Nanobody design against a response regulator

The target is a response regulator transcription factor from Intestinimonas.

Target sequence, possibly a single domain: MSVLYAKLMALIKRNQRNVLAGDRMEAGGITLDLARQKAFTEKREITLTPKEFALLRCLMQNKNMVMSREQLLIKCWGYDYEGESRAVDTHIKRLREKLGEHAACIKTVIKAGYRLEG

Starting nanobody, numbered sequentially along the chain: QVQLQESGGGLVQAGGSLRLSCAGSGRSFSTYAIAWFRQAPGKEREFVSSIMSRGGRTVYRDSVKGRFTIARDNAANAVYLQMNSLKPEDTAVYYCAAFKRGSSSDYWGQGTQVTVSS

In silico complex, binder last:
Amino acid sequence: MSVLYAKLMALIKRNQRNVLAGDRMEAGGITLDLARQKAFTEKREITLTPKEFALLRCLMQNKNMVMSREQLLIKCWGYDYEGESRAVDTHIKRLREKLGEHAACIKTVIKAGYRLEG
Amino acid sequence: QVQLQESGGGLVQAGGSLRLSCAGSGRSFSTYAIAWFRQAPGKEREFVSSIMSRGGRTVYRDSVKGRFTIARDNAANAVYLQMNSLKPEDTAVYYCAAFKRGSSSDYWGQGTQVTVSS
């Protein structure tokens, strides 16, 4: 009884883990858990606002590609946003402060935007 | 889902004009912001222009302001980029892309070549 049940639960858990594996992103020592909306540097959780999380996710989704300020505005703020594109720069600064030593993975590409490297 | 197809590229002399079309298919095309990007060989992909899904707000990179006009026809599921006063520096593959706030999926066309001869 318990041996068969334990085997079945291990298979179910492994399958559930495989389904959730697509909800994780890793780059440059940073981990995002998309299902839980949590971010980690190595193994330590970092607390991000919803906009900071969305910005980091967007950069990681497009790892090694330059993301323009306008592209980031559209994806993170949407068409309801009436503020200036400087909001991106401000949030990048806040995100870098929270990432600490891992902030080095976010590069400024002068006159073009930002790129996450990892 | 959204599928995008660019057309209207070609060879043109400096000072000439081209009109690029981005034809969308799929039910929700009108709900996406549409943007044009371009990429010259050996260079980073760069933002050219965008038009929002709501309100029709447009954005242009500085170097194309006054020369390029983006327009949207939701009845035709299409976005257009009118490119006037073309310069050799405008030579690139032009891509249209669809973005929506909070979406994990972006949609890109295959690109259309624009070549401006001096």
């Amino acid at each position: 009884m318990s041996v068969l049940y334990a085997k079945l639960m291990a298979l179910i858990k492994r399958n559930q883990r495989n389904v959730l594996a697509g909800d994780r992103m890793e780059a440059g020592g940073i981990t995002l858990d998309l299902a839980r909306q949590k971010a980690f540097t190595e193994k330590r959780e970092i607390t991000l606002t919803p906009k900071e999380f969305a910005l980091l996710r967007c950069l990681m989704q497009n790892k090694n590609m330059v993301m323009s300020r306008e592209q980031l505005l559209i994806k993170c703020w949407g068409y309801d946003y009436e503020g200036e594109s400087r909001a991106v720069d401000t949030h990048i600064k806040r995100l870098r402060e929270k990432l600490g030593e891992h902030a080095a993975c976010i590069k400024t590409v002068i006159k073009a935007g930002y790129r996450l490297e990892g | 889902q959204v599928q995008l197809q660019e057309s209207g590229g070609g060879l043109v002399q400096a000072g000439g004009s081209l009109r690029l079309s981005c034809a969308g298919s799929g039910r929700s095309f009108s709900t996406y912001a549409i943007a044009w990007f371009r990429q010259a060989p050996g260079k980073e992909r760069e933002f050219v222009s965008s038009i929002m899904s709501r309100g029709g707000r447009t954005v242009y990179r500085d170097s194309v302001k006054g020369r390029f006009t983006i327009a949207r026809d939701n009845a035709a599921n299409a976005v257009y980029l009118q490119m006037n006063s073309l310069k050799p520096e405008d030579t690139a593959v032009y891509y249209c892309a669809a973005f929506k706030r909070g979406s994990s999926s972006d949609y890109w066309g295959q690109g259309t070549q624009v070549t401006v001869s001096s």

All structures and binding outcomes here are computational predictions, and none has been measured.

1. The edit is R101P, in CDR3, and the variant's predicted grip on the target tightens. The binder's Arg101 rests against target Trp77 and Gly78, but holds its positive charge near target Lys51. Pro101 lies against target Gly78 and Tyr79. Elsewhere, binder Ala33 gains a backbone hydrogen bond to Tyr79, and binder Val59 meets target Glu70. Proline probably helps by removing the charge repulsion and stiffening the loop. This variant becomes the parent, the best design so far, on which further edits are made.

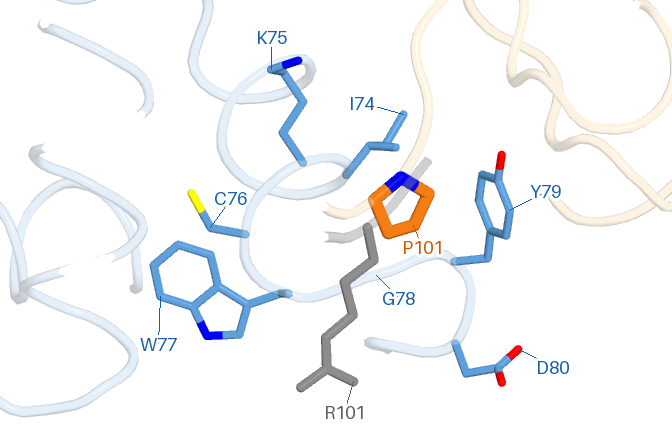
R101P near target Trp77, Gly78 and Tyr79, with the old side chain gray, the new one orange and target residues blue. Dashes in these pictures mark polar contacts in a single prediction; the description keeps to bonds found in a majority of the models.

2. Following R57P in CDR2 and G102S in CDR3, the nanobody is predicted to bind far more weakly. In the parent, binder Arg57 only grazes target Tyr81, while binder Gly102 hydrogen-bonds to target Lys75, backbone to backbone. The variant cannot be placed reliably on the target. Proline may distort CDR2, or serine may resist a backbone shape that glycine adopts easily, but the two effects cannot be separated. Neither edit is kept.

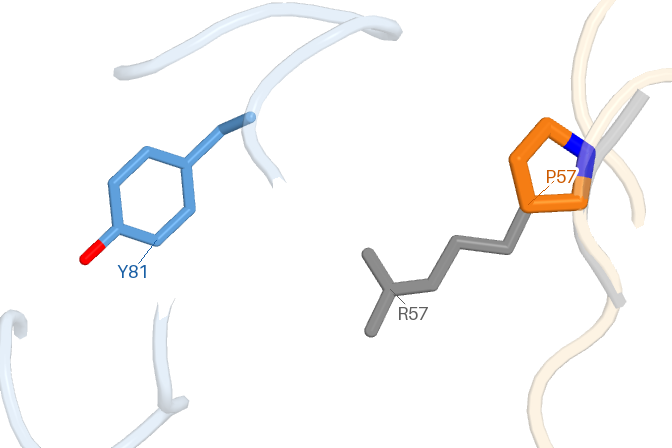
R57P laid onto the parent's pose, beside target Tyr81.

3. It seems from the prediction that the A33R variant binds far less strongly than the parent. Ala33, in the binder's CDR1, sits against target Ile74 and Tyr79 and makes a backbone hydrogen bond to the latter. With arginine, no dependable binding arrangement emerges. A long, charged side chain probably cannot fit where a methyl group meets these largely nonpolar neighbors. Alanine stays.

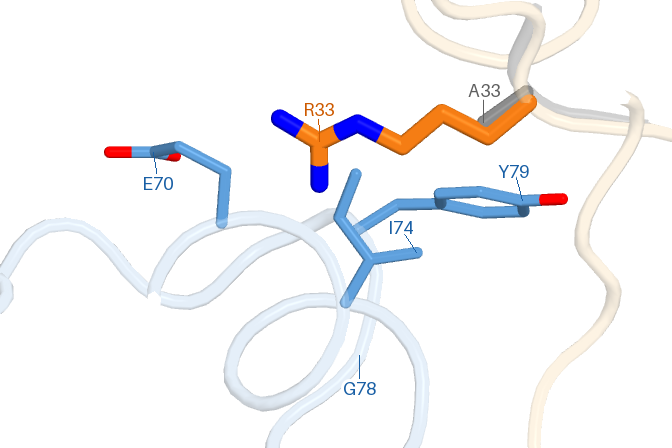
A33R overlaid on the parent's pose, with target Glu70, Ile74, Gly78 and Tyr79.

4. The modelled grip of the K100P variant loosens sharply. The binder's Lys100, in CDR3, leans on target Tyr79, and the variant's placement is too uncertain to give new contacts. The edit removes a backbone NH and puts two prolines in a row, which may force the loop out of shape. The parent is unchanged.

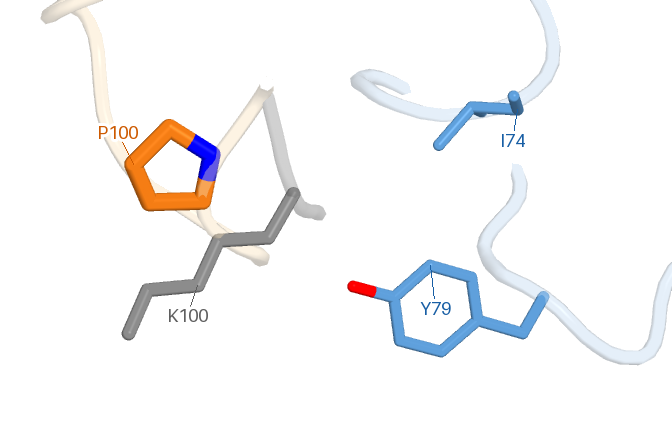
K100P on the parent's pose, near target Ile74 and Tyr79.

5. Following A33N, the nanobody is expected to bind much more weakly. Alanine's fit against target Ile74 and Tyr79 gives way to a complex that cannot be modelled with confidence. Asparagine is neutral and much shorter than arginine, so even a modest gain in size and polarity appears to be too much here. The edit is dropped.

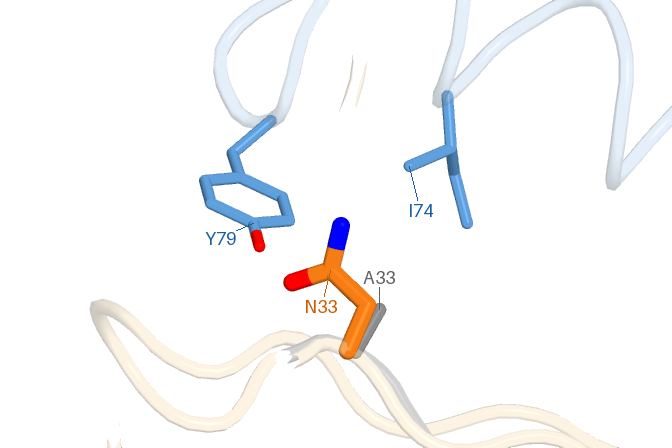
A33N superimposed on the parent's pose, with target Ile74 and Tyr79.

6. The S103F variant seems, in the model, to bind far more strongly than the parent. Ser103, in the binder's CDR3, hydrogen-bonds to target Lys75 through both backbone and side chain. Phe103 instead lies across target Ala54, Arg57 and Cys58 and makes a backbone hydrogen bond to target Gln61. Meanwhile, binder Ser104 picks up a backbone bond to Lys75. The likely benefit is that the ring covers an additional helical patch while the loop keeps hold of the lysine. S103F joins R101P in the parent.

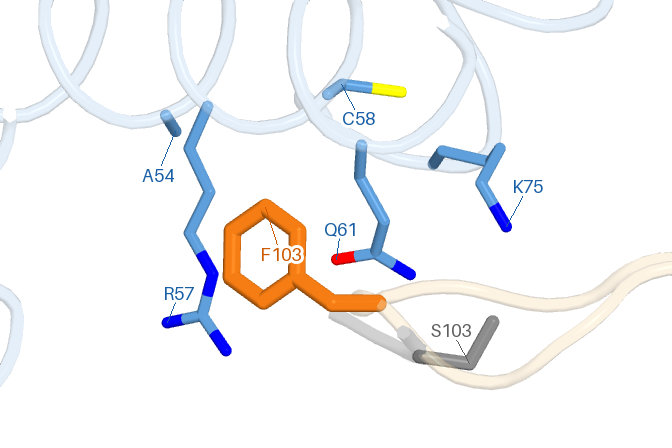
S103F with target Ala54, Arg57, Cys58, Gln61 and Lys75.

7. With A33D, the predicted grip on the target loosens greatly. Binder Ala33 still touches target Ile74 and Tyr79 in the parent, whereas the variant has no trustworthy docked position. Burying a carboxylate means stripping away its water, a cost these neighbors are unlikely to repay. The parent keeps alanine.

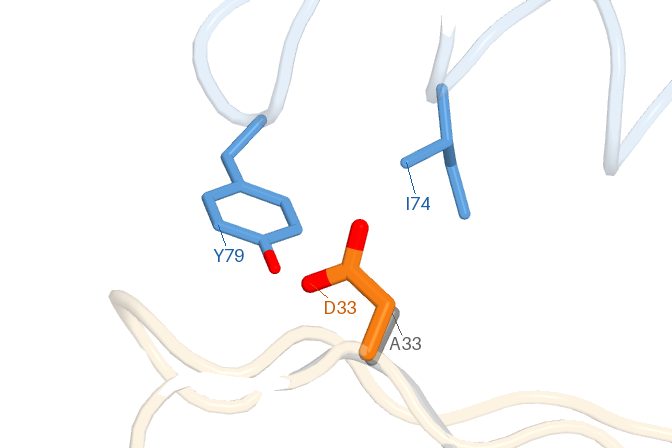
A33D laid onto the parent's pose, beside target Ile74 and Tyr79.

8. Following S53P in CDR2 and D106Q in CDR3, computed binding is far weaker. In the parent, binder Ser53 contacts target Tyr79, and binder Asp106 forms a salt bridge with target Lys75. The variant's contacts cannot be read with confidence. Glutamine lacks the charge for that bridge, and proline may bend CDR2, so either or both could be responsible. Both are discarded.

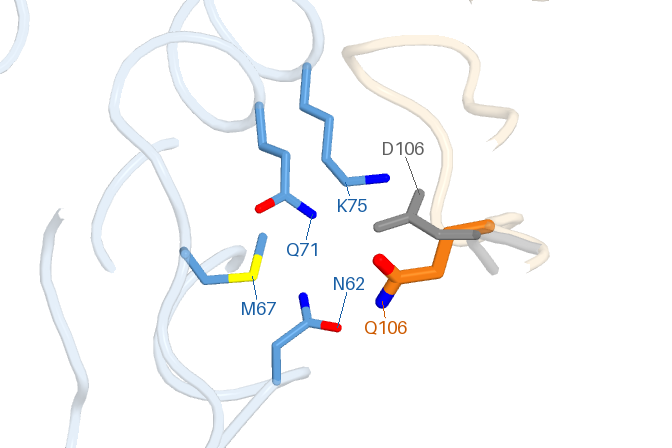
D106Q on the parent's pose, with target Asn62, Met67, Gln71 and Lys75.

9. It seems that the variant with T31F in CDR1 and F99L in CDR3 has stronger predicted binding than the parent. Binder Thr31 makes a backbone hydrogen bond to target Tyr79, which Phe31 merely brushes. Binder Phe99 rests on target Gln71 and Ile74, while Leu99 rests on target Glu70 and Ile74 and adds a backbone bond to Tyr79. Elsewhere, binder Glu44 reaches target Val66 and binder Lys100 gains a backbone bond to target Lys75, though binder Ser53 and Val59 lose their packing against Tyr79 and Glu70, respectively. The smaller leucine may let the interface settle differently, but neither edit is tested alone. Both enter the parent.

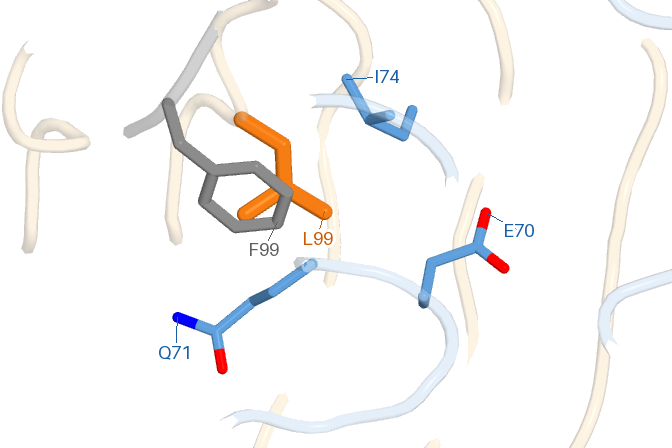
F99L with target Glu70, Gln71 and Ile74.

10. The computed grip of the F103S variant loosens. The restored serine bonds to target Lys75 again, giving up the contacts with target Ala54, Arg57, Cys58 and Gln61. Among other shifts, binder Phe31 gains a backbone bond to target Tyr79, while binder Ala33 and Lys100 lose their backbone bonds to the target. This reversal supports the inference that covering the helical patch is worth more than serine's hydrogen bonds. Phe103 stays.

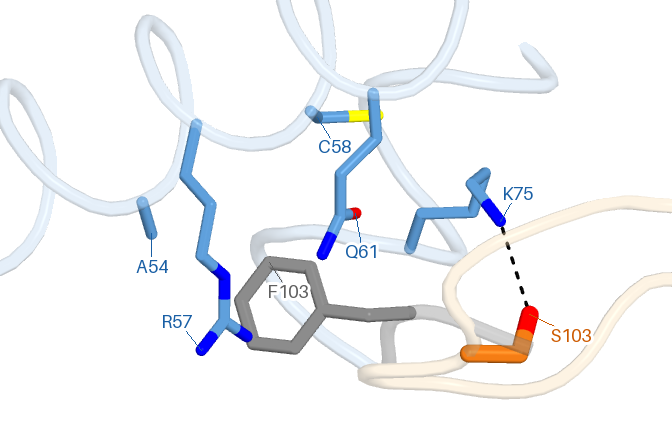
F103S among target Ala54, Arg57, Cys58, Gln61 and Lys75.

11. Following F31W, the nanobody is predicted to bind about as strongly as before. Both phenylalanine and tryptophan at this CDR1 position only skim target Tyr79. A larger ring presumably adds little when there is so little surface within reach. The parent retains Phe31.

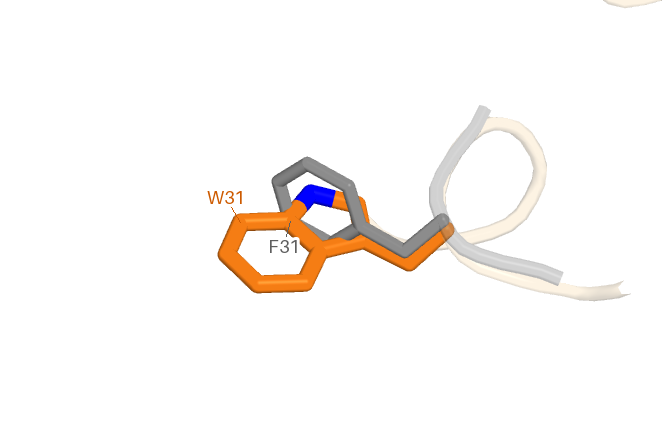
F31W, with no target residue close enough to be drawn.

12. The P101D variant appears, by computation, to bind far less strongly than the parent. Like the binder's Pro101, Asp101 sits against target Ile74 and Tyr79. It even adds a backbone hydrogen bond to Tyr79, but binder Ala33 loses its own. That exchange hardly explains so large a drop, which may reflect a looser loop and a charge placed against nonpolar surface. Proline is kept.

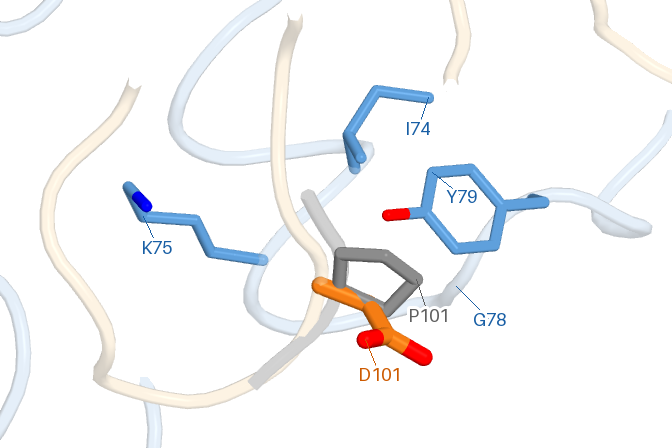
P101D with target Ile74, Lys75, Gly78 and Tyr79.

13. With L99V and G102Y together in CDR3, the predicted grip loosens drastically. In the parent, binder Leu99 contacts target Glu70, Ile74 and Tyr79, and binder Gly102 bonds to the backbone of target Lys75. No convincing complex is found for the variant. Valine may be too short to fill leucine's place, or tyrosine too bulky where the backbones meet. Neither edit goes forward.

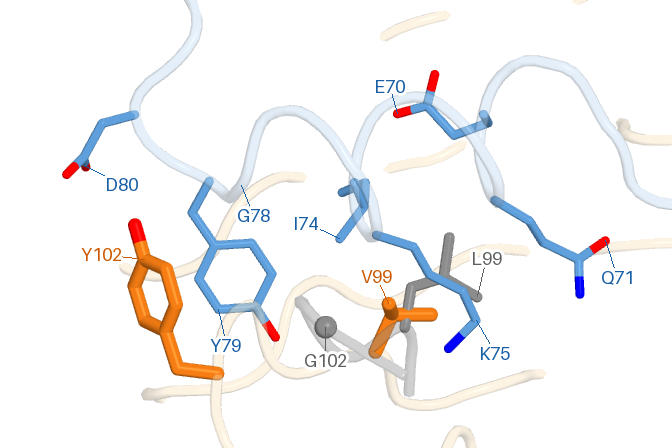
G102Y and L99V on the parent's pose, near target Glu70, Ile74, Lys75 and Tyr79.

14. Following D106N, the nanobody is expected to bind far more weakly. Binder Asp106 hydrogen-bonds to target Gln71 and pairs with the charge of target Lys75, while the variant cannot be positioned reliably. Asparagine has nearly the same shape and can still form hydrogen bonds, so this single edit points to the negative charge as the important feature. Aspartate remains.

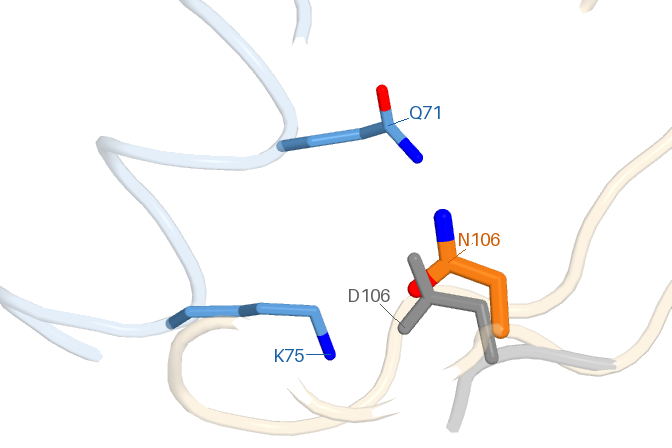
D106N overlaid on the parent's pose, with target Gln71 and Lys75.

15. A33D, tried on the current parent, seems to give far weaker modelled binding. Binder Ala33 now rests on target Tyr79 and keeps its backbone bond to it, and aspartate again leaves the complex poorly defined. The edits at binder positions 31 and 99 apparently make this site no more welcoming to a larger, charged group. The parent stands.

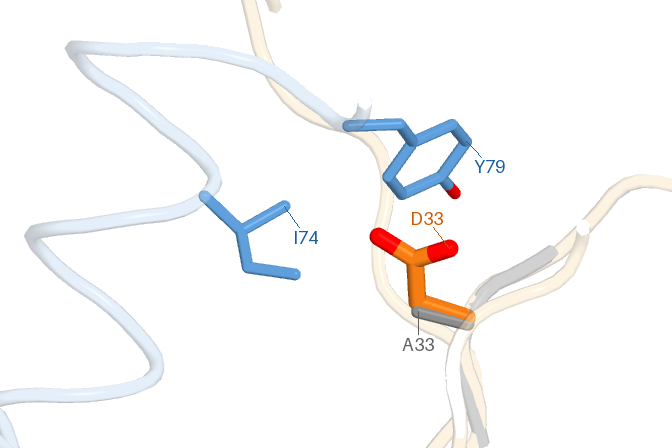
A33D on the current parent's pose, near target Ile74 and Tyr79.

16. The predicted grip of the P101S variant loosens. Binder Ser101 keeps proline's contacts with target Ile74 and Tyr79 and adds a backbone bond to Tyr79, while binder Ala33 loses one. Aspartate shows the same pattern with a larger penalty, which suggests that losing the rigid ring has one cost and adding negative charge another. Pro101 is retained.

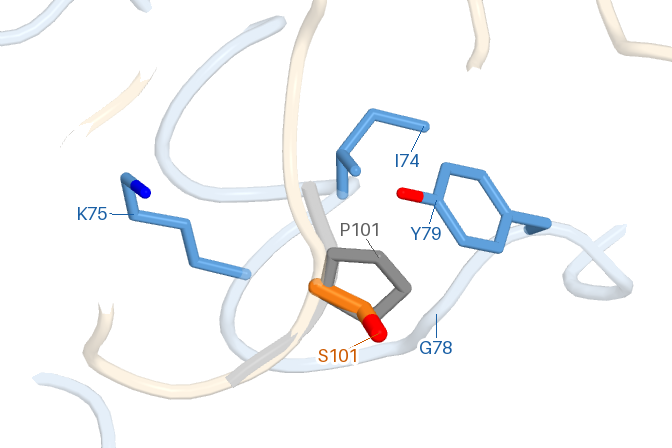
P101S beside target Ile74, Lys75, Gly78 and Tyr79.

17. Following S50R in CDR2 and F103L in CDR3, modelled binding is about as strong as before. Binder Ser50 touches and hydrogen-bonds to target Glu70, whereas Arg50 forms a salt bridge with it. Binder Leu103 keeps the backbone bond to target Gln61 and lies against that residue and target Arg57, but lacks the ring's contacts with target Ala54 and Cys58. Both edits may be neutral, or a gain may cancel a loss. Neither is adopted.

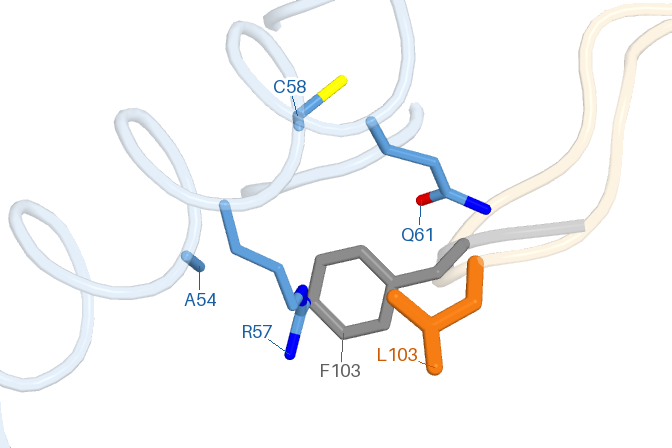
F103L with target Ala54, Arg57, Cys58 and Gln61.

18. It seems from the prediction that the V59S variant binds about as strongly as the parent. Binder Val59, in CDR2, makes only glancing contact with target Glu70, and so does serine. The position probably lies too far toward the rim for this change in polarity to matter. Valine stays.

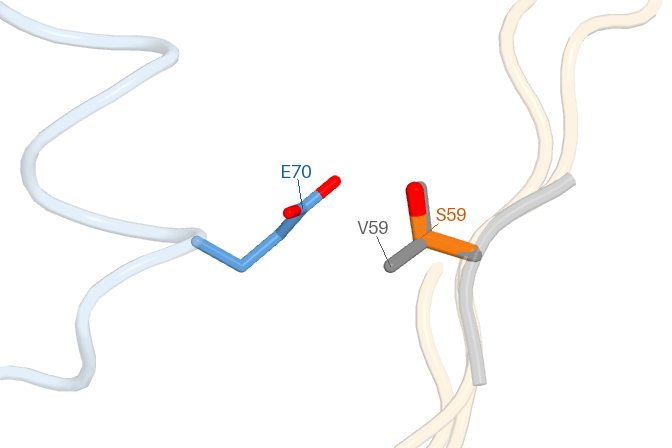
V59S beside target Glu70.

19. With P101E and F103S, the computed grip loosens severely. In the parent, binder Pro101 covers target Ile74 and Tyr79, and binder Phe103 covers target Ala54, Arg57 and Cys58. The variant yields no reliable structure of the complex. F103S alone carries a smaller penalty, so glutamate probably adds to the damage, much as aspartate does harm at the same position. Both edits are dropped.

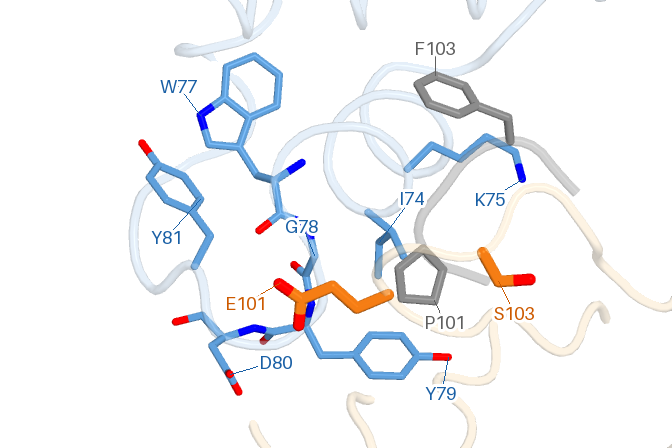
P101E and F103S on the parent's pose, near target Ile74, Lys75, Trp77, Gly78 and Tyr79.

The best design overall comes from trial 9 and carries T31F, F99L, R101P and S103F. Its interface is modelled with confidence, and it is predicted to bind far more strongly than the starting nanobody.

Final sequence: QVQLQESGGGLVQAGGSLRLSCAGSGRSFSFYAIAWFRQAPGKEREFVSSIMSRGGRTVYRDSVKGRFTIARDNAANAVYLQMNSLKPEDTAVYYCAALKPGFSSDYWGQGTQVTVSS

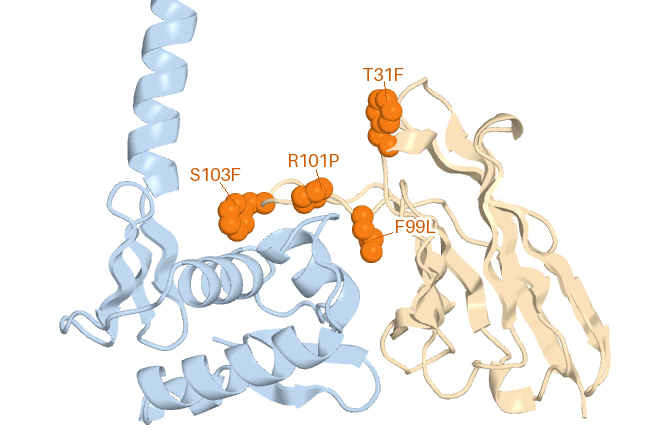
The whole final complex, with the target pale blue, the binder pale orange and side chains that differ from the start as orange spheres.

The predictions favor a binder that meets target Ile74 and Tyr79 with compact, nonpolar side chains: a small alanine at 33, a rigid proline at 101, and leucine at 99, although leucine's benefit is seen only alongside T31F. They also favor a large hydrophobic residue at binder position 103, over the target helix bearing Ala54, Arg57 and Cys58. Phenylalanine has the best support there, and leucine is tolerated when paired with S50R.

Target Lys75 appears to be the polar anchor. It calls for a negative charge at binder position 106 and receives backbone hydrogen bonds from binder Lys100, Gly102 and Ser104. The binder's framework adds contacts that no edit tests, including Phe37 with target Gln71, Phe47 with target Glu70, and a salt bridge from Glu44 to target Arg115. Binder positions 31 and 59 seem more permissive.

The predictions argue against larger polar or charged residues at binder position 33, proline at 100, replacing proline at 101, serine at 103 and neutralizing 106. Gly102 is also prudent to keep, though its replacements are tried only alongside other edits.